The target is a Corynebacterium type II toxin-antitoxin toxin of the RelE/ParE family, or possibly one domain of it: MAEPTWSIEVFDGGNFARFYSRLDEAERTVVEVAIEHVLAPLGIDICASEWGKNLGQGLFELRIRRDIETILREFGAAERVGEVPKRWRRKRVLIRVYCTFYGQRIVLLLGGYNKLRDPSRKQEQKEIRAARSVLSAWKRE

The starting binder is a nanobody: QVQLQESGGGLVQAGGSLRLSCAVSGITVSTAIMYWYRQAPGKQRELVAIITSSGSTEYADSAKGRFTISRDNTKNTVYLQMDNLKPEDTAVYYCNAMRKFKTYWGQGTQVTVSS

Predicted complex (target, then binder):
Amino acid sequence: MAEPTWSIEVFDGGNFARFYSRLDEAERTVVEVAIEHVLAPLGIDICASEWGKNLGQGLFELRIRRDIETILREFGAAERVGEVPKRWRRKRVLIRVYCTFYGQRIVLLLGGYNKLRDPSRKQEQKEIRAARSVLSAWKRE
Amino acid sequence: QVQLQESGGGLVQAGGSLRLSCAVSGITVSTAIMYWYRQAPGKQRELVAIITSSGSTEYADSAKGRFTISRDNTKNTVYLQMDNLKPEDTAVYYCNAMRKFKTYWGQGTQVTVSS
């Protein structure tokens, strides 16, 4: 029997809402498709694949490197490719979504980083440190 | 079907105020992240303000101290109060919602600030 999908929540004290606000429509759609077809079904099991990385101390990273069409085809939803405007289907992205897992199959989104727009290792480490600070703030609540 | 309808735009003198409204149907605003964006002629669309589902707010630097996002859950409506308006605030203002990782846009309302 299939396992229940994970519930996705956004932590208001993090930067996910602002990260999301800076994405164009195609990038938002890629994130939405990855959350729906990869993160929600797999939860912490994303770390058994290239989709996820355990960053330690409860911090995890969803790694979005595929376009919308590729995600939909890989995850058994190829019939939905036609629902997406053609100009967005193959848009190249390199996005990180930072999260933690808690409770009964809950994924808490802490923030995000558009690596394609700012690809430096220094910036990536800064974003990881910021996400870790957000996670620490959430734990104190 | 989800609809976002902006209103309250118009022509105003510099230093003046306007309140924009975004009437929402088809989704409940308290379950969404709600945004105001603006786009001036020849420029990219830019964030103005955010109100999250819990009611937390954030502002772009250009808006801080002058603009206030709020919402009325009983009217299912989001507002942008704009005070001390400047000519550089001239733009089309758009309401935008994200709920269950779907994005919805309004048609926009024109704000023109004359010097």
């Amino acid at each position: 029997m299939a396992e229940p999908t994970w519930s996705i929540e956004v932590f208001d004290g993090g930067n996910f809402a602002r990260f999301y606000s800076r994405l164009d429509e195609a990038e938002r759609t890629v994130v939405e498709v990855a959350i729906e077809h990869v993160l929600a079904p797999l939860g912490i099991d994303i770390c058994a694949s290239e989709w996820g990385k355990n960053l330690g101390q409860g911090l995890f990273e969803l790694r979005i490197r595929r376009d919308i069409e590729t995600i939909l085809r890989e995850f058994g939803a190829a019939e939905r490719v036609g629902e997406v405007p053609k100009r967005w289907r193959r848009k190249r992205v390199l996005i990180r979504v930072y999260c933690t897992f808690y409770g009964q199959r809950i994924v808490l989104l802490l923030g995000g980083y558009n690596k394609l727009r700012d690809p430096s290792r220094k910036q990536e480490q800064k974003e990881i440190r910021a996400a870790r600070s957000v996670l620490s703030a959430w734990k104190r609540e | 079907q989800v609809q976002l309808q902006e209103s309250g735009g118009g022509l105003v003198q510099a230093g003046g105020s306007l309140r924009l409204s975004c009437a929402v149907s088809g989704i409940t605003v308290s379950t969404a992240i709600m945004y105001w964006y603006r786009q001036a002629p020849g420029k990219q669309r830019e964030l103005v303000a955010i109100i999250t589902s819990s009611g937390s707010t954030e502002y772009a630097d250009s808006a801080k101290g002058r603009f206030t996002i709020s919402r009325d859950n009983t009217k299912n409506t989001v507002y942008l109060q704009m005070d001390n308006l400047k000519p550089e605030d001239t733009a089309v203002y758009y309401c935008n919602a994200m709920r269950k990782f779907k994005t919805y846009w309004g048609q926009g309302t024109q704000v023109t600030v004359s010097s």

Residues are numbered sequentially along each chain, without an antibody numbering scheme. Every structure here is modeled and every effect on binding is predicted, not measured.

The site on the target includes a strand (I8, E9, V10), the loop residue D12, and a helical surface running from F16, A17, R18, Y20 and S21 to E25, R28, E32 and I35. The starting binder faces A17 with CDR1, D12 and R18 with CDR2, and Y20, E32 and a hydrophobic patch with CDR3. Its framework lies against target S21 and R28. This design is the first running best.

## Variant 1: S53G+Y59F

Our model suggests that S53G+Y59F leaves recognition of the target about the same. In CDR2, position 53 only grazes target D12, whether serine or glycine. Binder Y59 hydrogen-bonds to target R18 through its backbone, and with F59 this fades to a marginal contact. Neither lost hydroxyl appears essential here, and the starting design remains the running best.

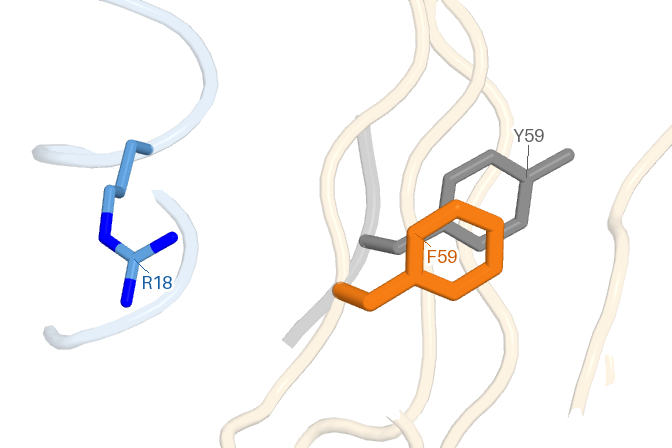
Y59F beside target R18, with the old side chain in gray, the new one in orange and target residues in blue. Only one of the repeated predictions is pictured each time, with dashes for its possible hydrogen bonds; some don't hold up in repeat predictions, and the text doesn't count them.

## Variant 2: Y35L+Y59T

Y35L+Y59T comes with a predicted loss of affinity. In CDR1, Y35 hydrogen-bonds to the backbone of target A17 and packs against Y20 and S21. Leucine is shorter and has no hydroxyl, which could explain the loss. However, T59 also alters the residue whose backbone meets target R18, and the variant has no reliable pose to help separate the effects.

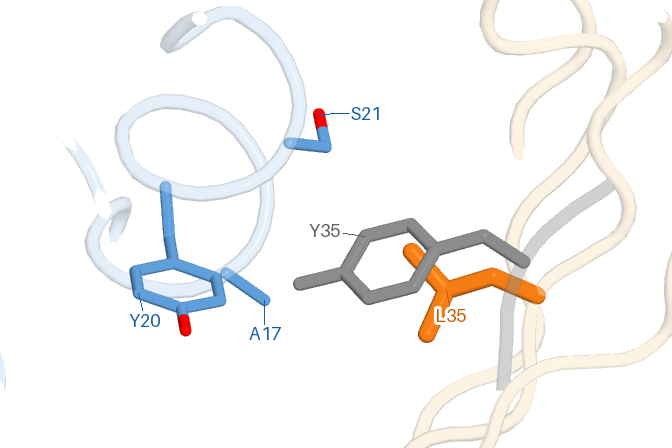
Y35L with target A17, Y20 and S21.

## Variant 3: S53K+S54N

With S53K+S54N, the modeled complex seems more tightly bound. K53 only brushes target V10 and D12. Where S54 hydrogen-bonded to D12, N54 does so through its backbone and also packs against it, while binder Y35 loses its packing on target Y20. A positive charge near the acidic D12 may help, as may the closer fit of N54. Both changes are carried forward in the new running best.

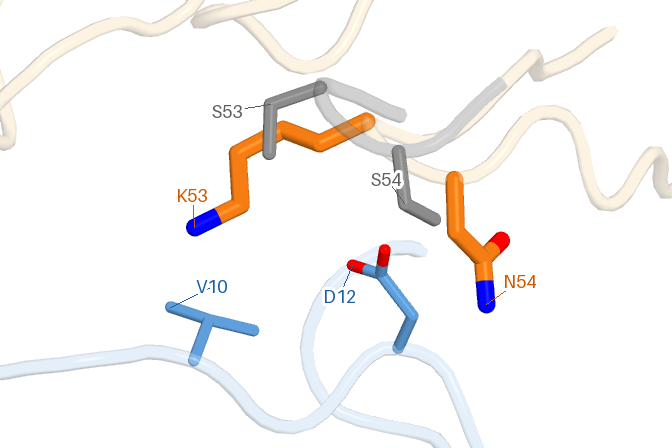
S53K and S54N near target V10 and D12.

## Variant 4: K53R+N54S+K102R

Following K53R+N54S+K102R, predicted binding is greatly reduced, and the model cannot place the binder with confidence. R53 keeps the charge near target D12 but carries it on a bulkier group, and S54 restores the starting residue. In CDR3, R102 replaces a lysine that only skims target E32 and E36. The old contacts do not explain why such mild changes cost so much.

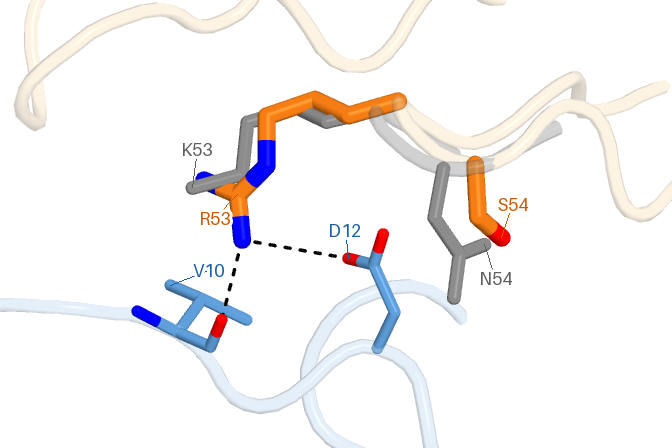
K53R and N54S near target V10 and D12.

## Variant 5: I33S+K102R

Our model suggests that I33S+K102R hinders recognition of the target. R102 gains a salt bridge to target E36, but in CDR1 the small, polar S33 hardly reaches the A17 that isoleucine packed against. Binder I50 also loses A17, and F101 loses target L109. The lost hydrophobic packing may outweigh a salt bridge, which often contributes little when exposed to water.

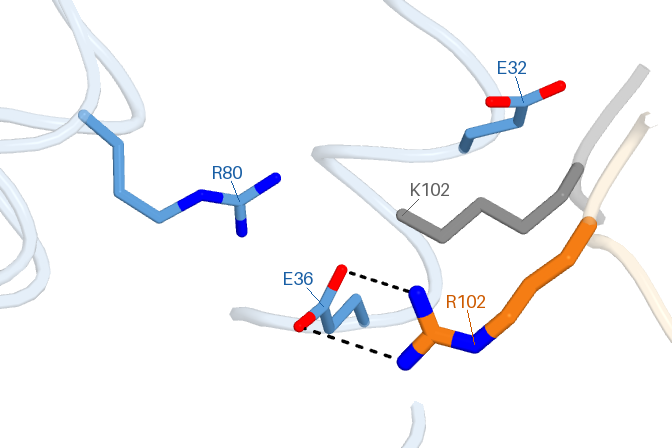
K102R with target E32, E36 and R80.

## Variant 6: Y59F+N96P+K102G

For Y59F+N96P+K102G, the prediction is a large loss of affinity, with no dependable pose. F59 was tolerated in variant 1, and N96 and K102 have only marginal contacts in the running best, with target R28 and with E32 and E36 respectively. The trouble may instead lie in the shape of CDR3, since proline restricts the backbone and glycine loosens it.

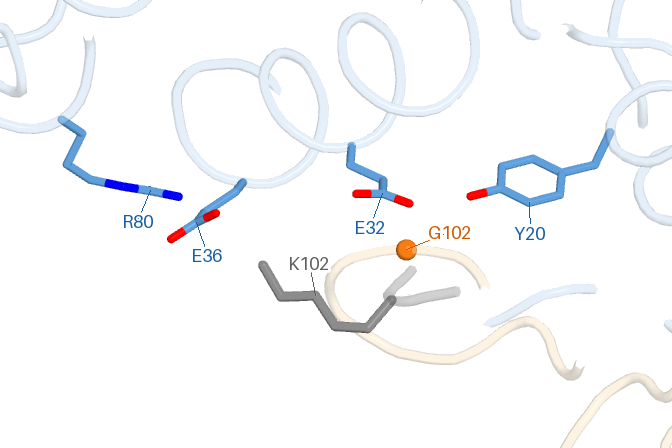
K102G near target Y20, E32, E36 and R80, with the variant laid onto the earlier design's pose.

## Variant 7: Y35F+E58V+F101L

With Y35F+E58V+F101L, the complex is predicted to be far more loosely bound, and its arrangement is uncertain. F35 lacks the hydroxyl that bonds to the backbone of target A17. V58, in CDR2, cannot form the salt bridge to target R18. L101 replaces a CDR3 ring that packs against target I8, F16, E32, I35 and L109. Any of these could contribute.

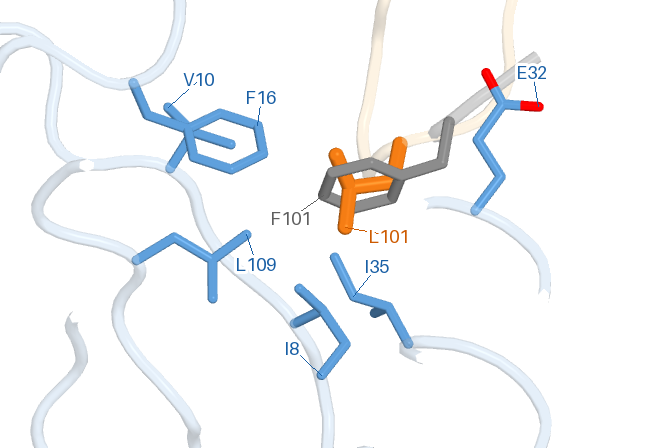
F101L among target I8, V10, F16, E32, I35 and L109.

## Variant 8: Y35F+I50R+T103L

Following Y35F+I50R+T103L, computed binding falls sharply and no convincing pose emerges. Position 35 again loses its hydroxyl, and L103 in CDR3 cannot make threonine's side-chain hydrogen bonds to target Y20 and E32. In CDR2, I50 packs against target A17 and R18, so arginine there would bring like charges together. All three changes are plausible culprits.

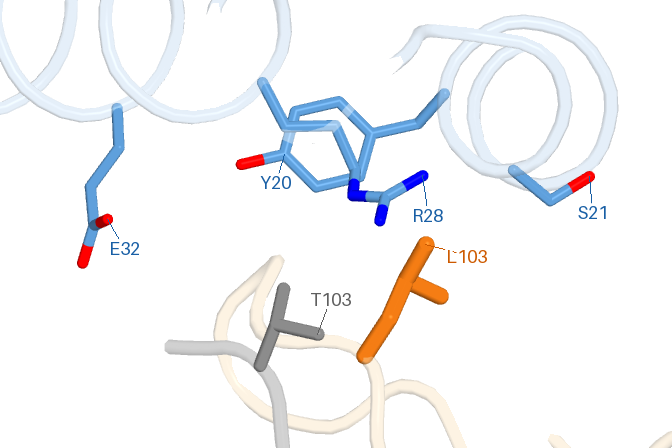
T103L with target Y20, S21, R28 and E32.

## Variant 9: E58D+M98L

Our model suggests that E58D+M98L makes little difference to recognition. D58 keeps the salt bridge to target R18 and adds packing against it, while L98 in CDR3 rests on target Y20 as methionine did. Keeping the acid at 58 and the hydrophobic side chain at 98 appears to be enough here. The running best remains variant 3.

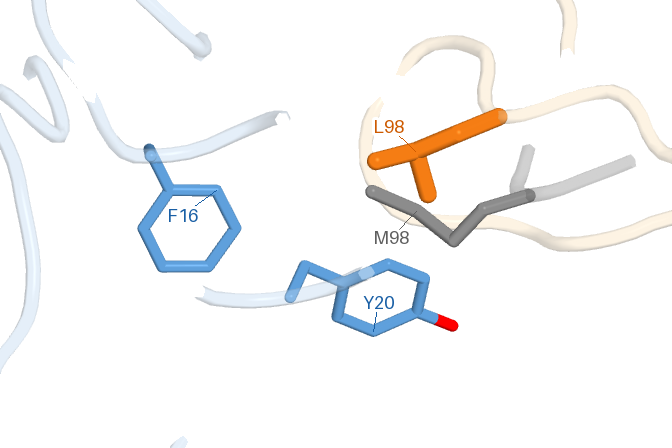
M98L beside target F16 and Y20.

## Variant 10: K53G

K53G alone brings a large predicted drop in affinity and leaves the pose unresolved. K53 only brushes target V10 and D12, so its contacts do not account for this. Glycine was also tolerated here in variant 1, where its neighbor was S54. The effect probably depends on context: next to N54, the loop may need lysine's charge or its less flexible backbone.

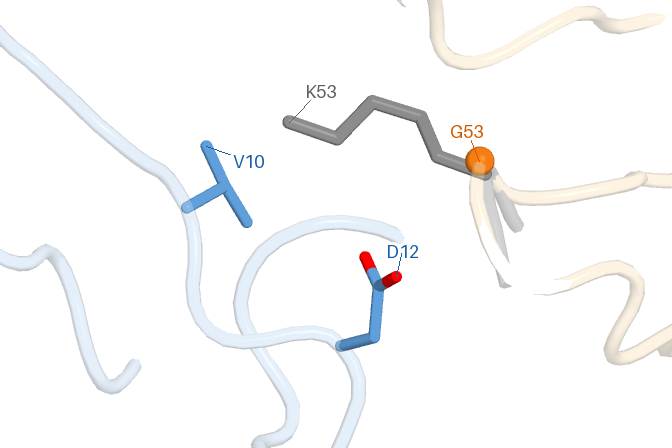
K53G near target V10 and D12.

## Variant 11: M98A+F101Y+K102N

With M98A+F101Y+K102N, the modeled complex seems much more loosely bound and has no trustworthy pose. A98 gives up most of the side chain that packs against target Y20. Y101 adds a hydroxyl near the hydrophobic target residues I8, F16, I35 and L109, and N102 removes a positive charge near E32 and E36. These CDR3 effects cannot be told apart.

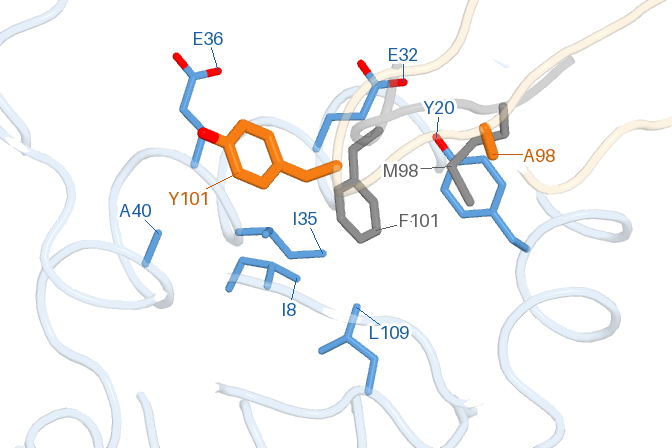
F101Y and M98A with target I8, Y20, E32, I35, E36, A40 and L109.

## Variant 12: T52D

Following T52D, predicted binding is much weaker, and the binder finds no reliable placement. In the running best, T52 in CDR2 packs against target D12. Aspartate would set one carboxylate against another, so repulsion is a likely cause. As the only change, it shows that the model strongly disfavors aspartate here.

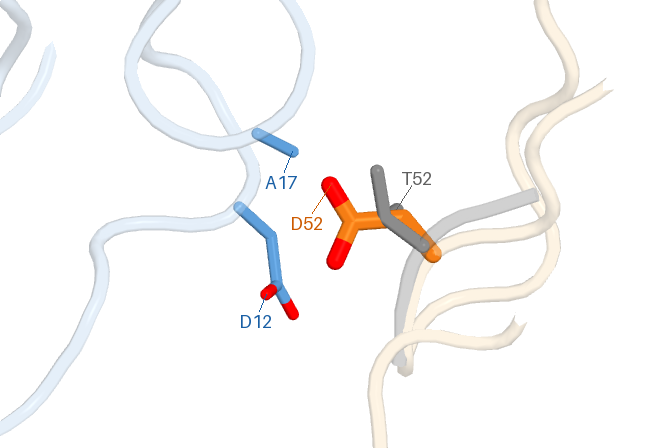
T52D beside target D12 and A17.

## Variant 13: I33T+N54Y+F101L

Our model suggests that I33T+N54Y+F101L severely hinders recognition, leaving no credible pose. T33 offers target A17 less hydrophobic surface, echoing variant 5. Y54 puts a large ring where asparagine fits against target D12, and L101 again alters the contact with the patch around target I8 and I35. Position 101 has not changed alone, so its role is unsettled.

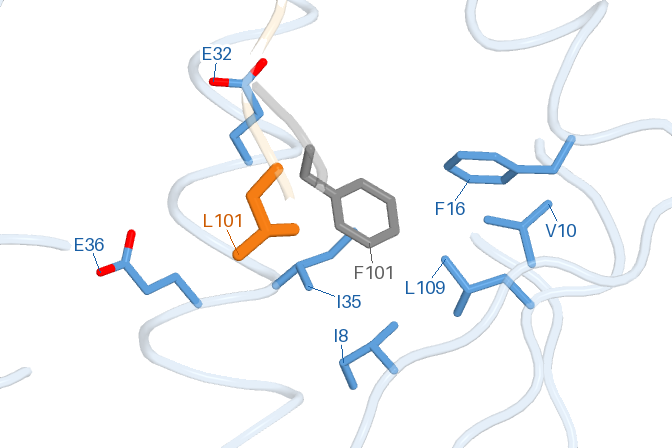
F101L among target I8, V10, F16, E32, I35, E36 and L109, with the variant laid onto the earlier design's pose.

## Variant 14: E58R

For E58R, the model predicts a large loss of affinity and gives no firm pose. The change replaces the acid that pairs with target R18 with another positive charge, probably turning attraction into repulsion. This fits the rest of the evidence at 58: aspartate is tolerated, whereas the variant containing valine fares poorly.

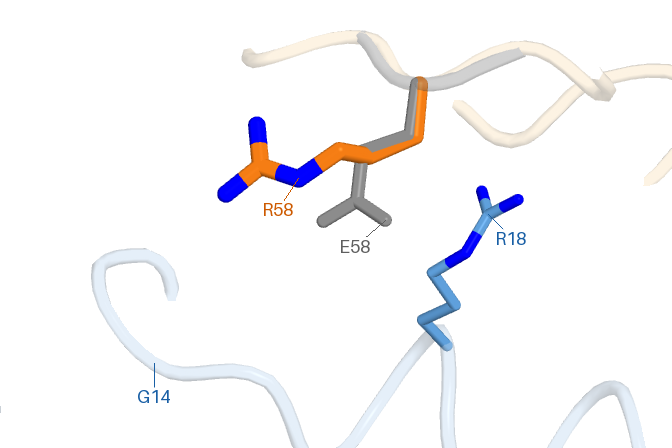
E58R near target G14 and R18, with the variant laid onto the earlier design's pose.

## Variant 15: T52L+Y59E+F101G

With T52L+Y59E+F101G, the modeled complex seems far more tightly bound. L52 still packs against target D12, E59 makes no steady contact, and G101 only grazes target V10, Y20, E32 and I35. Elsewhere, binder M98 gains packing on target V10 and K100 on I8, while I50 loses A17 and T103 loses its hydrogen bond to E32.

Removing the ring at 101 may let CDR3 settle against the target strand in a way that leucine or tyrosine would not, though no change can be credited alone. Despite its broad contacts, F101 proves dispensable in this combination. All three changes enter the new running best.

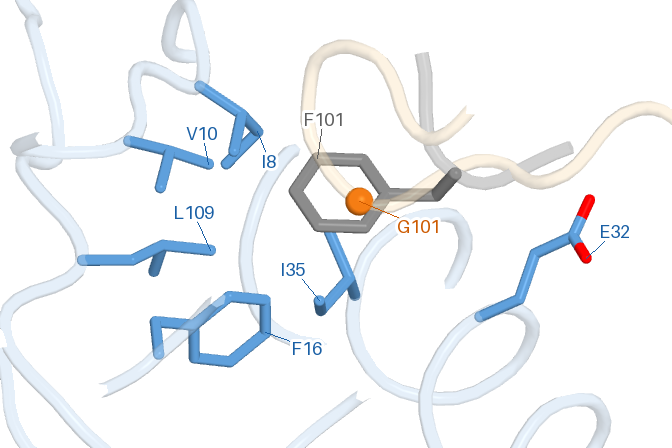
F101G with target I8, V10, F16, E32, I35 and L109.

## Variant 16: L52F

Following L52F, predicted binding is enhanced. Leucine packed only against target D12, whereas phenylalanine also reaches A17 and R18. Binder E58 gains packing on target R18, M98 gains A17, and T103 forms a hydrogen bond to Y20, although N54 no longer packs against D12. The larger, uncharged ring probably fills the space between the target's loop and helix. This variant becomes the running best.

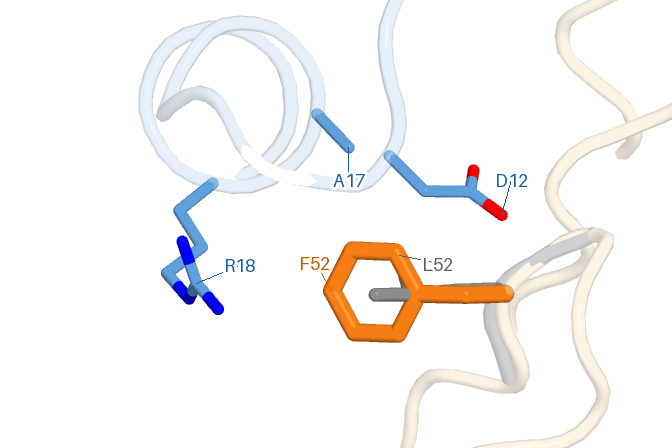
L52F with target D12, A17 and R18.

## The resulting design

Variant 16 is the best overall, with a confidently modeled interface and far better predicted binding than the start. It carries T52F+S53K+S54N+Y59E+F101G: QVQLQESGGGLVQAGGSLRLSCAVSGITVSTAIMYWYRQAPGKQRELVAIIFKNGSTEEADSAKGRFTISRDNTKNTVYLQMDNLKPEDTAVYYCNAMRKGKTYWGQGTQVTVSS

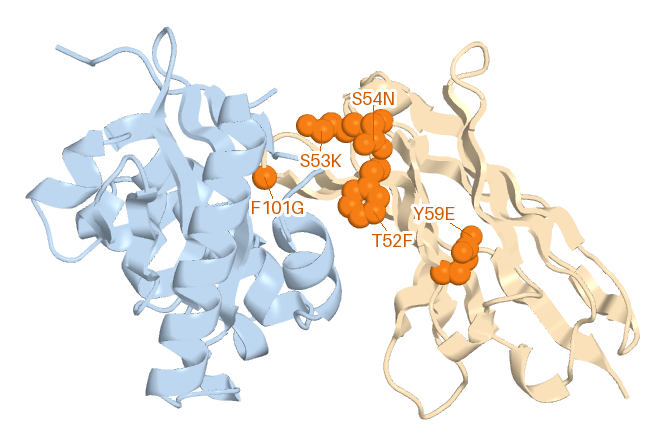
The whole final complex, with the target in pale blue, the binder in pale orange and side chains that differ from the start as orange spheres.

## What this target wants

The clearest predicted preferences come from single changes in CDR2. They favor an aromatic ring at binder position 52, spanning target D12, A17 and R18, and an acid at 58 to pair with R18. They also favor lysine over glycine at 53 when N54 is present. In the final model, K53 hydrogen-bonds to the backbone of target V10, and both residues use their own backbones to bond to D12.

With less direct evidence, the predictions favor hydrophobic side chains at binder 33 and 98, covering target V10 and A17, with M98 also reaching F16 and Y20. They favor keeping the hydroxyls of Y35 and T103, which bond to the target's A17 backbone and Y20. Glycine at 101, in combination with the other changes, goes with K100 packing on target I8 and forming a salt bridge to E9. The framework contributes too, although it was never varied: binder Y37 and W105 meet target R28, R45 pairs with E25, and L47 rests on S21.

The predictions argue against aspartate at 52, beside target D12, and arginine at 58, beside R18. More tentatively, they disfavor small polar residues at 33, arginine at 50, proline at 96 and alanine at 98, each seen only alongside other changes.